The target is a NYN domain-containing protein from Streptomyces.

Target sequence: MISPPRDEPPALEAHEEEEAENAGPPTLVVDGRGIMTAGRTAASPRAPSMRLLGSALTAIRRKYPDHHVVTVIGTDTVDAVEYDEQHLVDRAIEEGHIVTVPSSSPQAALNVAQQLDATVVSMDNMLRFRAPHPWVGEQGRFIKLARVERDWVFV

Starting minibinder: SEEEEFDELLRLLREFIRAIDSGDRERAEALYRRLERLLESMRGAPALRNVVEFYYRSFLRRQ

Predicted starting complex, target first:
Amino acid sequence: MISPPRDEPPALEAHEEEEAENAGPPTLVVDGRGIMTAGRTAASPRAPSMRLLGSALTAIRRKYPDHHVVTVIGTDTVDAVEYDEQHLVDRAIEEGHIVTVPSSSPQAALNVAQQLDATVVSMDNMLRFRAPHPWVGEQGRFIKLARVERDWVFV
Amino acid sequence: SEEEEFDELLRLLREFIRAIDSGDRERAEALYRRLERLLESMRGAPALRNVVEFYYRSFLRRQ
Repeated sequence: MISPPRDEPPALEAHEEEEAENAGPPTLVVDGRGIMTAGRTAASPRAPSMRLLGSALTAIRRKYPDHHVVTVIGTDTVDAVEYDEQHLVDRAIEEGHIVTVPSSSPQAALNVAQQLDATVVSMDNMLRFRAPHPWVGEQGRFIKLARVERDWVFV
Repeated sequence: SEEEEFDELLRLLREFIRAIDSGDRERAEALYRRLERLLESMRGAPALRNVVEFYYRSFLRRQ
């Protein structure tokens, strides 16, 4: 008597029914200018800071570890970064963390996010842009970021 | 100009996402190729190139 060897393990792979879905994980589009200039006053003007941006992106990636994160920054803002931080700009572009755009307006981030059906992360509440971008008011399409002392808070 | 190039990028992104959402494989592929070339000429856009490539690969897996 010979029992045949068991030569196929059960298939346990979960299957997905066809569903309308975006291709892969959600995307966050970060409005970078406000982050880079956080804490500025007329009495204490400072160059936009790549180190401030880096700390915010660390907090964002920690909270949203499965998202694609794209940071949108105007060319005028990155050009205003101090000379000793310009290598950080170049590295961030090369490593695919930021995209530079010809406009410093927060609408640039909204325009990119709109095309990608992405969620926007910004320190700006975008109320003045609600008419041309009504989707910003939809659930899950906007994340408010604030700086409290030295901490980044998601509102 | 750089502004015209960015505006073209936004248009192509919208068309690409719509093609994927509608399941139009031939149009999605054509738009992917146009986006690939445009983003190669844009020195500051590797971040968007990565996202576009990920969306296209995910679309192909569903086909």

Nothing here rests on a binding measurement: every structure and every effect is a prediction.

## Trial 1: positions 2, 10 and 54

Changing the binder's glutamate 2 to arginine, leucine 10 to lysine and phenylalanine 54 to methionine is predicted to impair binding severely. In the template, the best design so far, Glu2 lies against the target's Pro102, Leu10 against its Asn111, Val112 and Gln115, and Phe54 against its Gly24, Pro25 and His68. The variant cannot be placed reliably. A charge beside Val112 may be costly, but the changes cannot be judged separately.

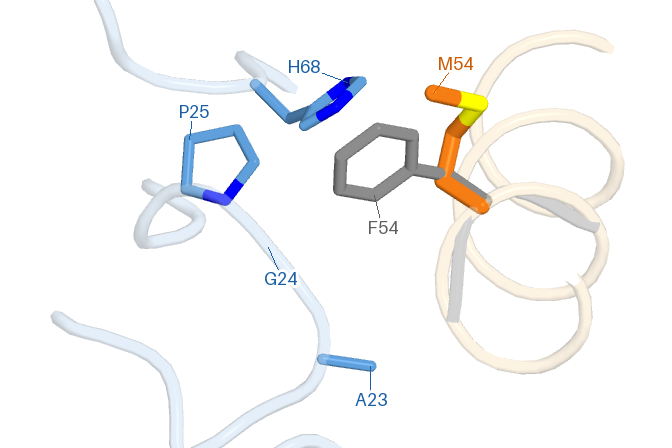
Phenylalanine 54 to methionine, overlaid on the template pose near the target's Gly24, Pro25 and His68, with the old side chain gray, the new one orange and target residues blue. Each close-up shows one of several predicted models, with close polar atoms joined by dashes; the description keeps to bonds found in a majority of the models.

## Trial 2: position 3

With glutamate 3 changed to glutamine, predicted binding is essentially unchanged. Glu3, in the first helix, rests on the target's Pro102, which glutamine only grazes. Neither the charge nor the closer contact seems to matter much, and the template keeps glutamate.

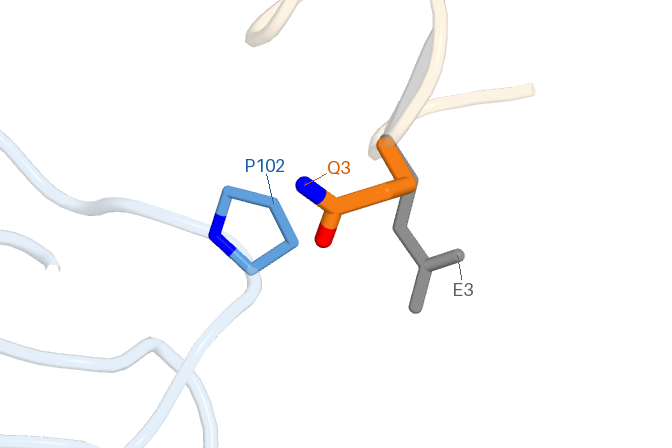
Glutamate 3 to glutamine beside the target's Pro102.

## Trial 3: position 48

Predicted binding is much weaker when leucine 48 becomes isoleucine. Both side chains reach from the third helix to Val99 on a target strand, so the contacts do not explain the loss. Isoleucine branches closer to the backbone and may sit less comfortably in this helix.

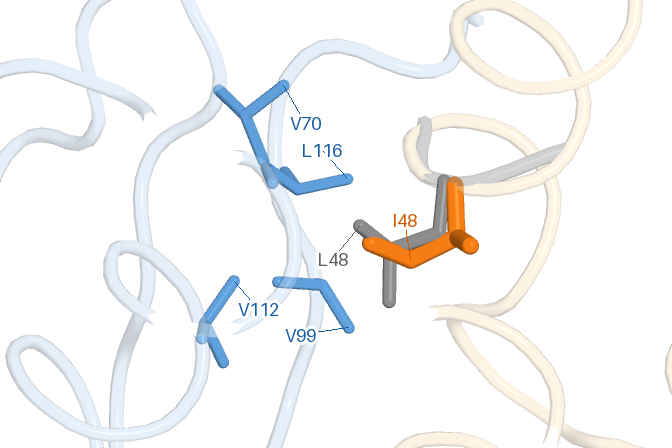
Leucine 48 to isoleucine among the target's Val70, Val99, Val112 and Leu116.

## Trial 4: position 59

Phenylalanine 59 to leucine is predicted to impair binding greatly. Phe59, late in the third helix, has no consistent contact with the target, yet its replacement leaves the binder without a dependable placement. The ring may support the binder's own fold.

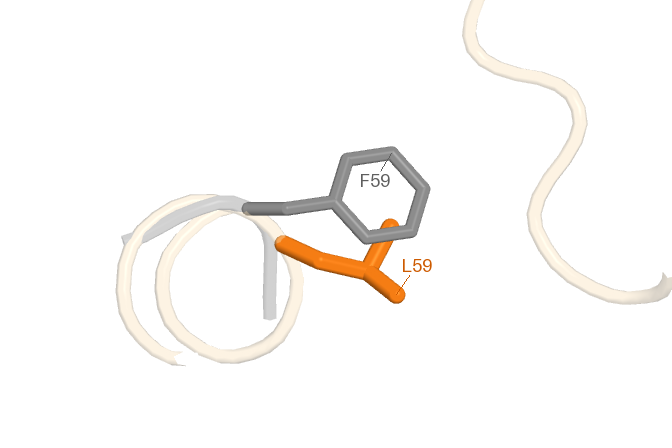
Phenylalanine 59 to leucine, overlaid on the template pose, with no target residue close enough to show.

## Trial 5: positions 6, 10 and 47

Together, phenylalanine 6 to tryptophan, leucine 10 to methionine and alanine 47 to tyrosine make predicted binding far weaker. In the template, Phe6 lies on the target's Val101, Pro102 and Val112, with Leu10 one helical turn along, while Ala47 sits against the target's Gly96. No trustworthy complex emerges. Larger rings at positions 6 and 47 could crowd the interface, though that is only an inference.

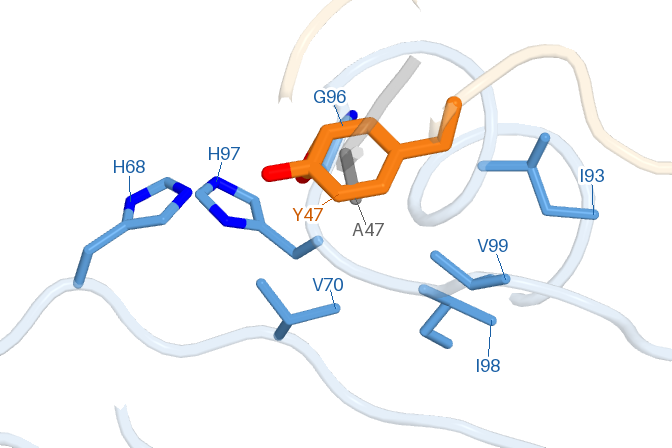
Alanine 47 to tyrosine near the target's Ile93, Gly96 and Val99.

## Trial 6: position 59

Changing phenylalanine 59 to tyrosine sharply weakens predicted binding. There is no regular target contact to lose, but the binder's position again becomes uncertain. Since tyrosine adds only a hydroxyl, aromatic character alone is apparently insufficient; the site may need phenylalanine's exact shape and nonpolar tip.

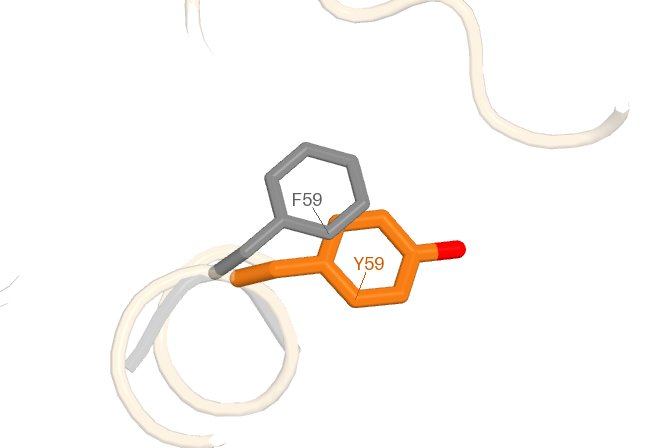
Tyrosine in place of phenylalanine 59, overlaid on the template pose, with no target residue in range.

## Trial 7: positions 6, 54 and 58

Phenylalanine 6 to proline, phenylalanine 54 to leucine and serine 58 to aspartate are jointly predicted to impair binding badly. The template's rings cover the target around Pro102 and His68, respectively, and Ser58 meets the target's Ala23. The variant has no convincing docked arrangement. Proline both removes a large nonpolar surface and tends to disrupt helices, making it a plausible but unproven cause.

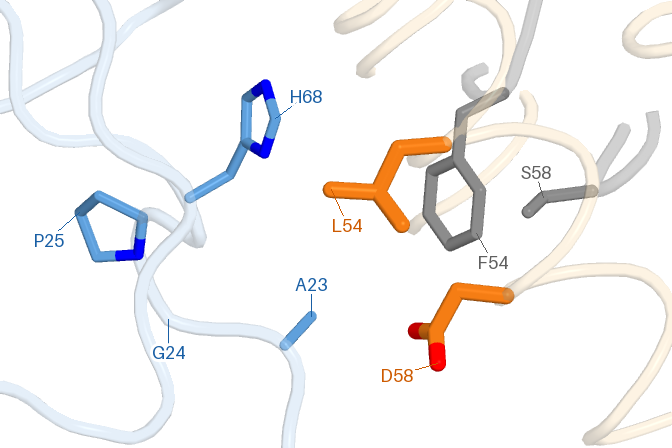
Phenylalanine 54 to leucine and serine 58 to aspartate beside the target's Ala23, Gly24, Pro25 and His68.

## Trial 8: position 55

Tyrosine 55 to isoleucine leaves predicted binding much weaker. Tyr55, in the third helix, hydrogen-bonds to Thr27 on a target strand; isoleucine has no hydroxyl to offer and merely brushes the target's Leu116. Elsewhere, the binder's Phe6 reaches the target's Ala108, and its Arg43 gains a backbone hydrogen bond to the target's Thr100. These gains evidently cannot replace tyrosine's reach and polar tip.

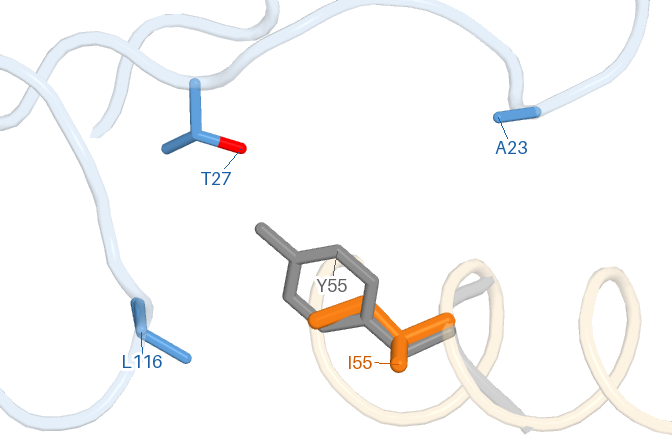
Tyrosine 55 to isoleucine near the target's Ala23, Thr27 and Leu116.

## Trial 9: position 21

Lengthening aspartate 21 to glutamate is predicted to impair binding markedly. Asp21, in the first helix, lies near the target's Asp117, a potentially repulsive pairing. Glutamate instead skims the target's Asn22 and Ala23, while the binder's Leu13 loses the target's Gln115 and its Tyr55 loses the bond to Thr27. Those losses seem to outweigh any electrostatic relief.

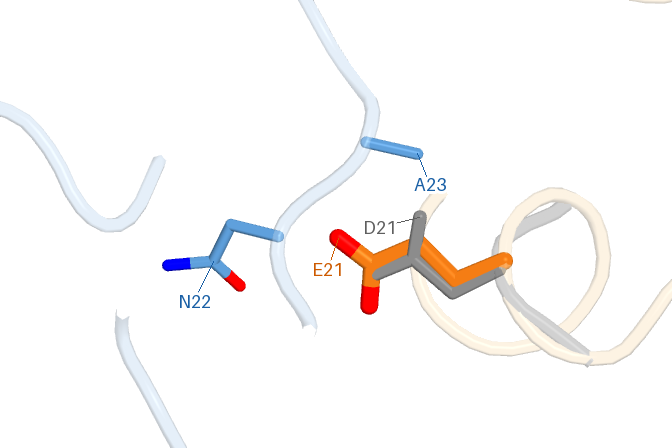
Aspartate 21 to glutamate near the target's Asn22 and Ala23, with the old binder overlaid on the new pose.

## Trial 10: position 10

Predicted binding is far weaker with leucine 10 changed to alanine. Leu10 covers Asn111, Val112 and Gln115 on a target helix, and without it the binder finds no well-defined position. A methyl group is probably too short to fill that space, which suggests that nonpolar bulk here anchors the interface.

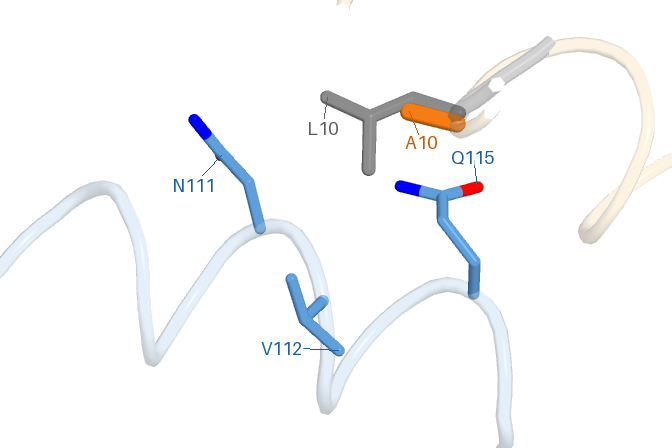
Leucine 10 to alanine, overlaid on the template pose beside the target's Asn111, Val112 and Gln115.

## Trial 11: positions 6, 44 and 55

Combining phenylalanine 6 to isoleucine, glycine 44 to histidine and tyrosine 55 to arginine is predicted to impair binding heavily. The changes strike the ring over the target's Pro102, the loop residue whose backbone hydrogen-bonds to that of the target's Thr100, and the partner of the target's Thr27. With no credible model of the complex, their shares of the loss are unknown.

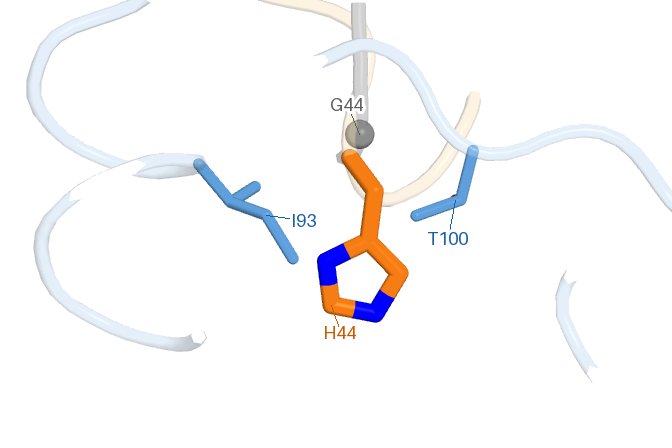
Glycine 44 to histidine near the target's Ile93 and Thr100.

## Trial 12: position 44

On its own, glycine 44 to threonine weakens predicted binding. The backbone hydrogen bond to the target's Thr100 survives, but the binder's Leu13 slips off the target's Gln115. Glycine can adopt backbone angles that threonine disfavors, so the loop may now seat the helices a little differently.

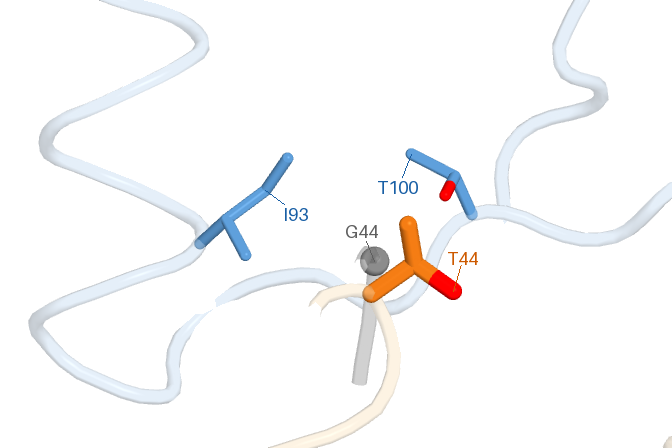
Glycine 44 to threonine beside the target's Ile93 and Thr100.

## Trial 13: positions 14, 48 and 62

Arginine 14 to methionine, leucine 48 to lysine and arginine 62 to leucine give much weaker predicted binding. In the template, Arg14 leans on the target's Gln115, Leu48 meets its Val99, and Arg62 lightly contacts its Glu21, Asn22 and Ala23. Where the variant would sit is unclear. Lysine beside a nonpolar strand residue looks unfavorable, although losing either arginine could contribute.

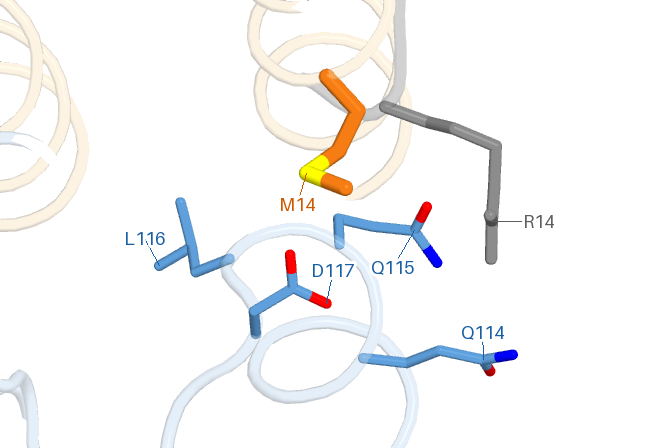
Arginine 14 to methionine, overlaid on the template pose near the target's Gln114, Gln115, Leu116 and Asp117.

## Trial 14: position 6

Phenylalanine 6 to isoleucine, now alone, is predicted to impair binding. Isoleucine keeps no lasting hold on the target's Val101, Pro102 or Val112, and the binder shifts. Its first helix loses contacts with the target's Asn111 and Gln115, while its third gains some with the target's Glu94 and Glu95 and trades Pro25 for Pro26. The broad ring appears to hold the first helix in place.

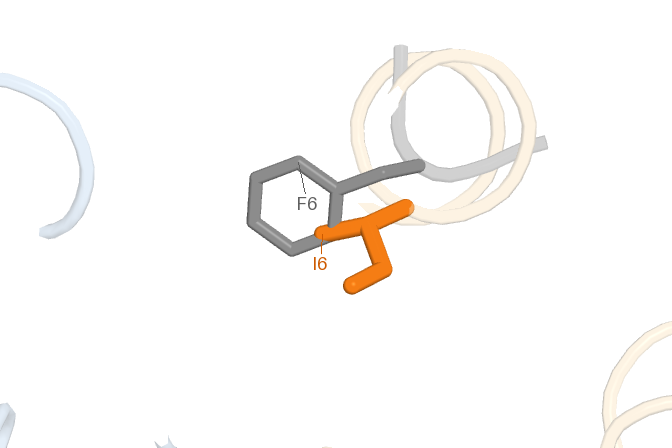
Phenylalanine 6 to isoleucine, with the old binder overlaid on the new pose and no target residue close enough to show.

## Trial 15: positions 10, 13 and 59

When leucine 10 goes to methionine, leucine 13 to isoleucine and phenylalanine 59 to glutamine, predicted binding is far weaker. Met10 keeps the target's Val112 and Gln115 and exchanges Asn111 for Leu116, which Ile13 just brushes after leaving Gln115. Gln59 makes no regular target contact. New interactions, including a hydrogen bond from the binder's Tyr55 to the target's Leu116 backbone, do not compensate. Removing Phe59 could account for the result, given trials 4 and 6, but it is not isolated here.

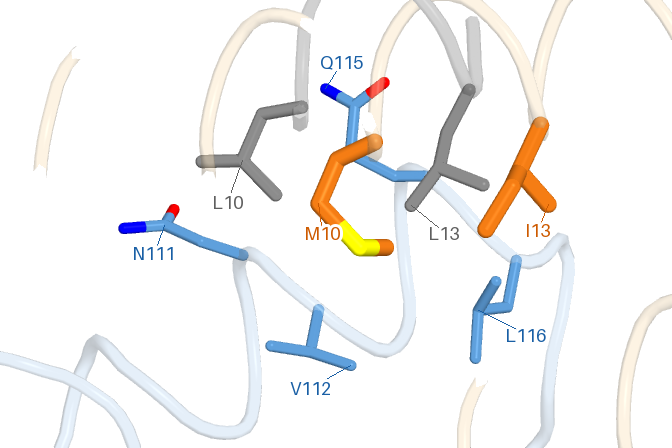
Leucine 10 to methionine and leucine 13 to isoleucine against the target's Asn111, Val112, Gln115 and Leu116.

## Trial 16: position 54

Phenylalanine 54 to serine is predicted to improve binding. The ring's contacts with the target's Gly24 and Pro25 disappear, but serine stays against the target's His68 and adds a hydrogen bond to it. The binder's Val51 now reaches His68 too, and its Phe6 gains the target's Ala108, although Leu48 leaves the target's Val99. A small polar group seems to suit the histidine and may let the helix settle closer. This variant becomes the template.

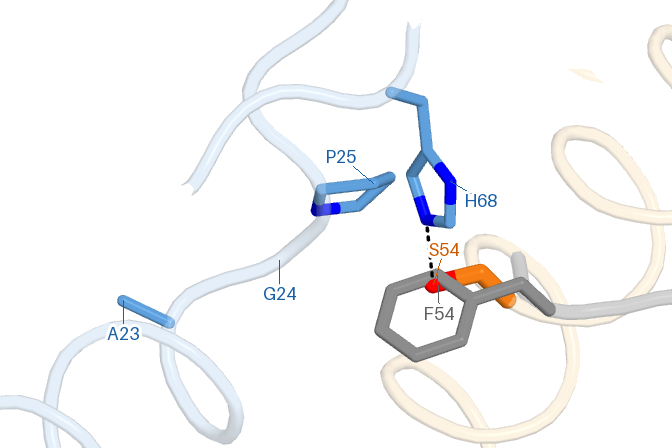
Phenylalanine 54 to serine beside the target's Gly24, Pro25 and His68.

## Trial 17: position 46

Predicted binding is stronger with proline 46 changed to lysine. Both residues, near the start of the third helix, lie against the target's Gly96, and the new interaction is a distant hydrogen bond from the binder's Arg62 to the target's Asn22 backbone. The local contacts leave the gain unexplained, though a positive charge may suit the target's nearby Glu94 and Glu95. Lys46 joins Ser54 in the template.

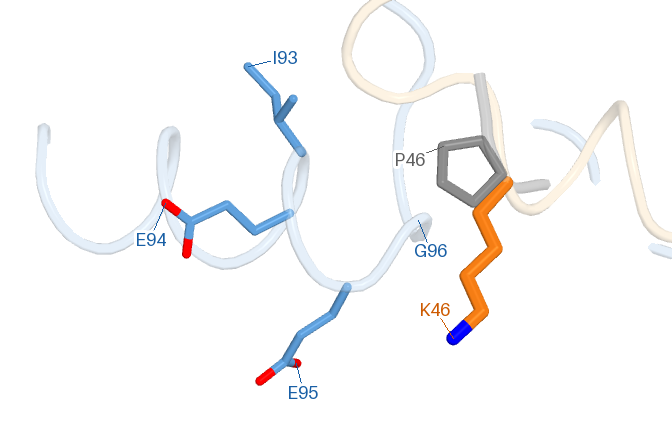
Proline 46 to lysine near the target's Ile93, Glu94, Glu95 and Gly96.

## Trial 18: positions 3, 55 and 58

Glutamate 3 to methionine, tyrosine 55 to methionine and serine 58 to leucine together weaken predicted binding. Met3 sits more firmly on the target's Pro102, Met55 meets its Leu116, and Leu58 meets its Asn22 and Ala23. However, the old side chains' hydrogen bonds to the target's Thr27 and Glu21 backbone vanish, as do those made by the binder's Ser54 and Arg62. Extra nonpolar contact seems a poor exchange for these bonds, and the template stands.

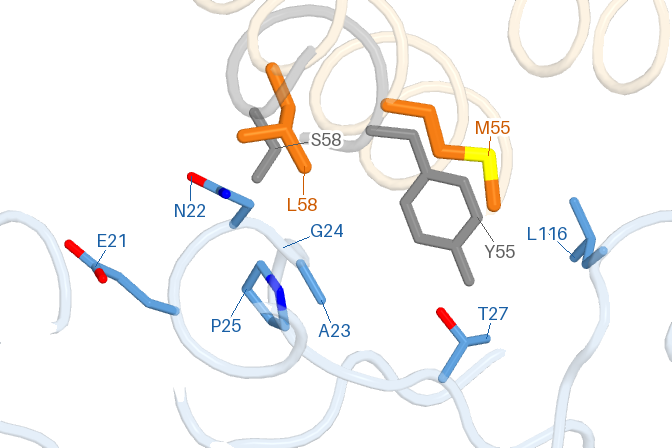
Tyrosine 55 to methionine and serine 58 to leucine near the target's Glu21, Asn22, Ala23, Thr27 and Leu116.

## Trial 19: positions 47, 48 and 50

Alanine 47 to glycine, leucine 48 to methionine and asparagine 50 to isoleucine are jointly predicted to improve binding. In the template, Ala47 and Leu48 press against the target's Val70, Ala47 shares a backbone hydrogen bond with the target's Gly96, and Asn50 grazes its His68. The replacements make only light contacts with the target: Gly47 near Gly96 and Val99, Met48 near Val70, Val99 and Val112, and Ile50 near Glu95 and Gly96. The binder's Glu2 also leaves Pro102, and its Asp21 again approaches the target's Asp117. These contacts do not explain the gain, and no single change can be credited. All three are carried forward.

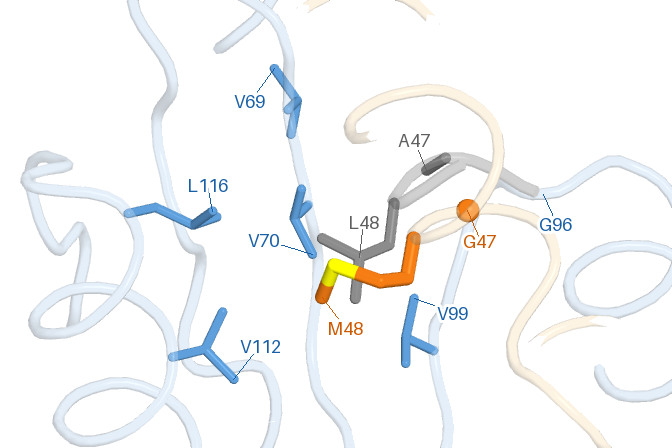
Alanine 47 to glycine and leucine 48 to methionine near the target's Val70, Gly96, Val99 and Val112.

## The resulting design

The best design carries Lys46, Gly47, Met48, Ile50 and Ser54. Its predicted binding is far stronger than that of the starting minibinder, and its interface is modelled with confidence.

Final sequence: SEEEEFDELLRLLREFIRAIDSGDRERAEALYRRLERLLESMRGAKGMRIVVESYYRSFLRRQ

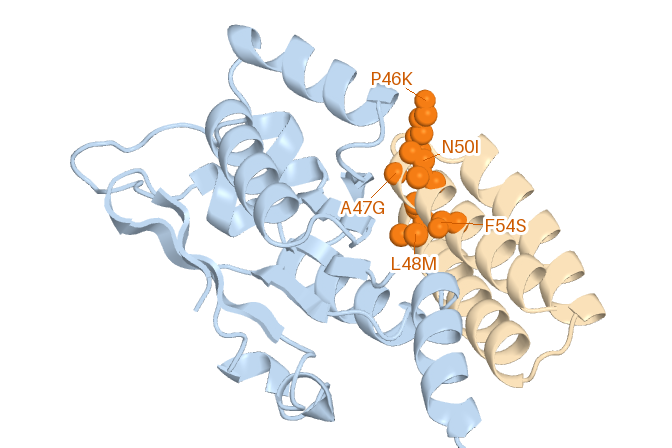
The final complex, with the target pale blue, the binder pale orange and side chains that differ from the start shown as orange spheres.

## What this target wants

The predictions favor substantial nonpolar side chains on the binder's first helix: phenylalanine at 6 over the target's Val101, Pro102, Ala108 and Val112, and leucine at 10 against its Asn111, Val112 and Gln115. The binder's Leu13, Arg14 and Ile17 extend this surface across the target's Gln115 and Leu116. In the loop, glycine is preferred to threonine at 44, where the backbone pairs with the target's Thr100.

On the third helix, they favor well-placed polar groups: serine at 54 for the target's His68, tyrosine at 55 for its Thr27, and lysine at 46, which in the final model hydrogen-bonds to its Glu94 backbone. The binder's Val51 supplies nonpolar contact with the target's His68 and Val70. Gly47, Met48 and Ile50 are supported only as a set.

The predictions argue against shrinking the binder's residues 6 or 10, putting isoleucine at 48, or trading the third helix's hydrogen bonds for nonpolar bulk. They also favor keeping Asp21 despite the like charge nearby, and Phe59 even though it lies away from the target.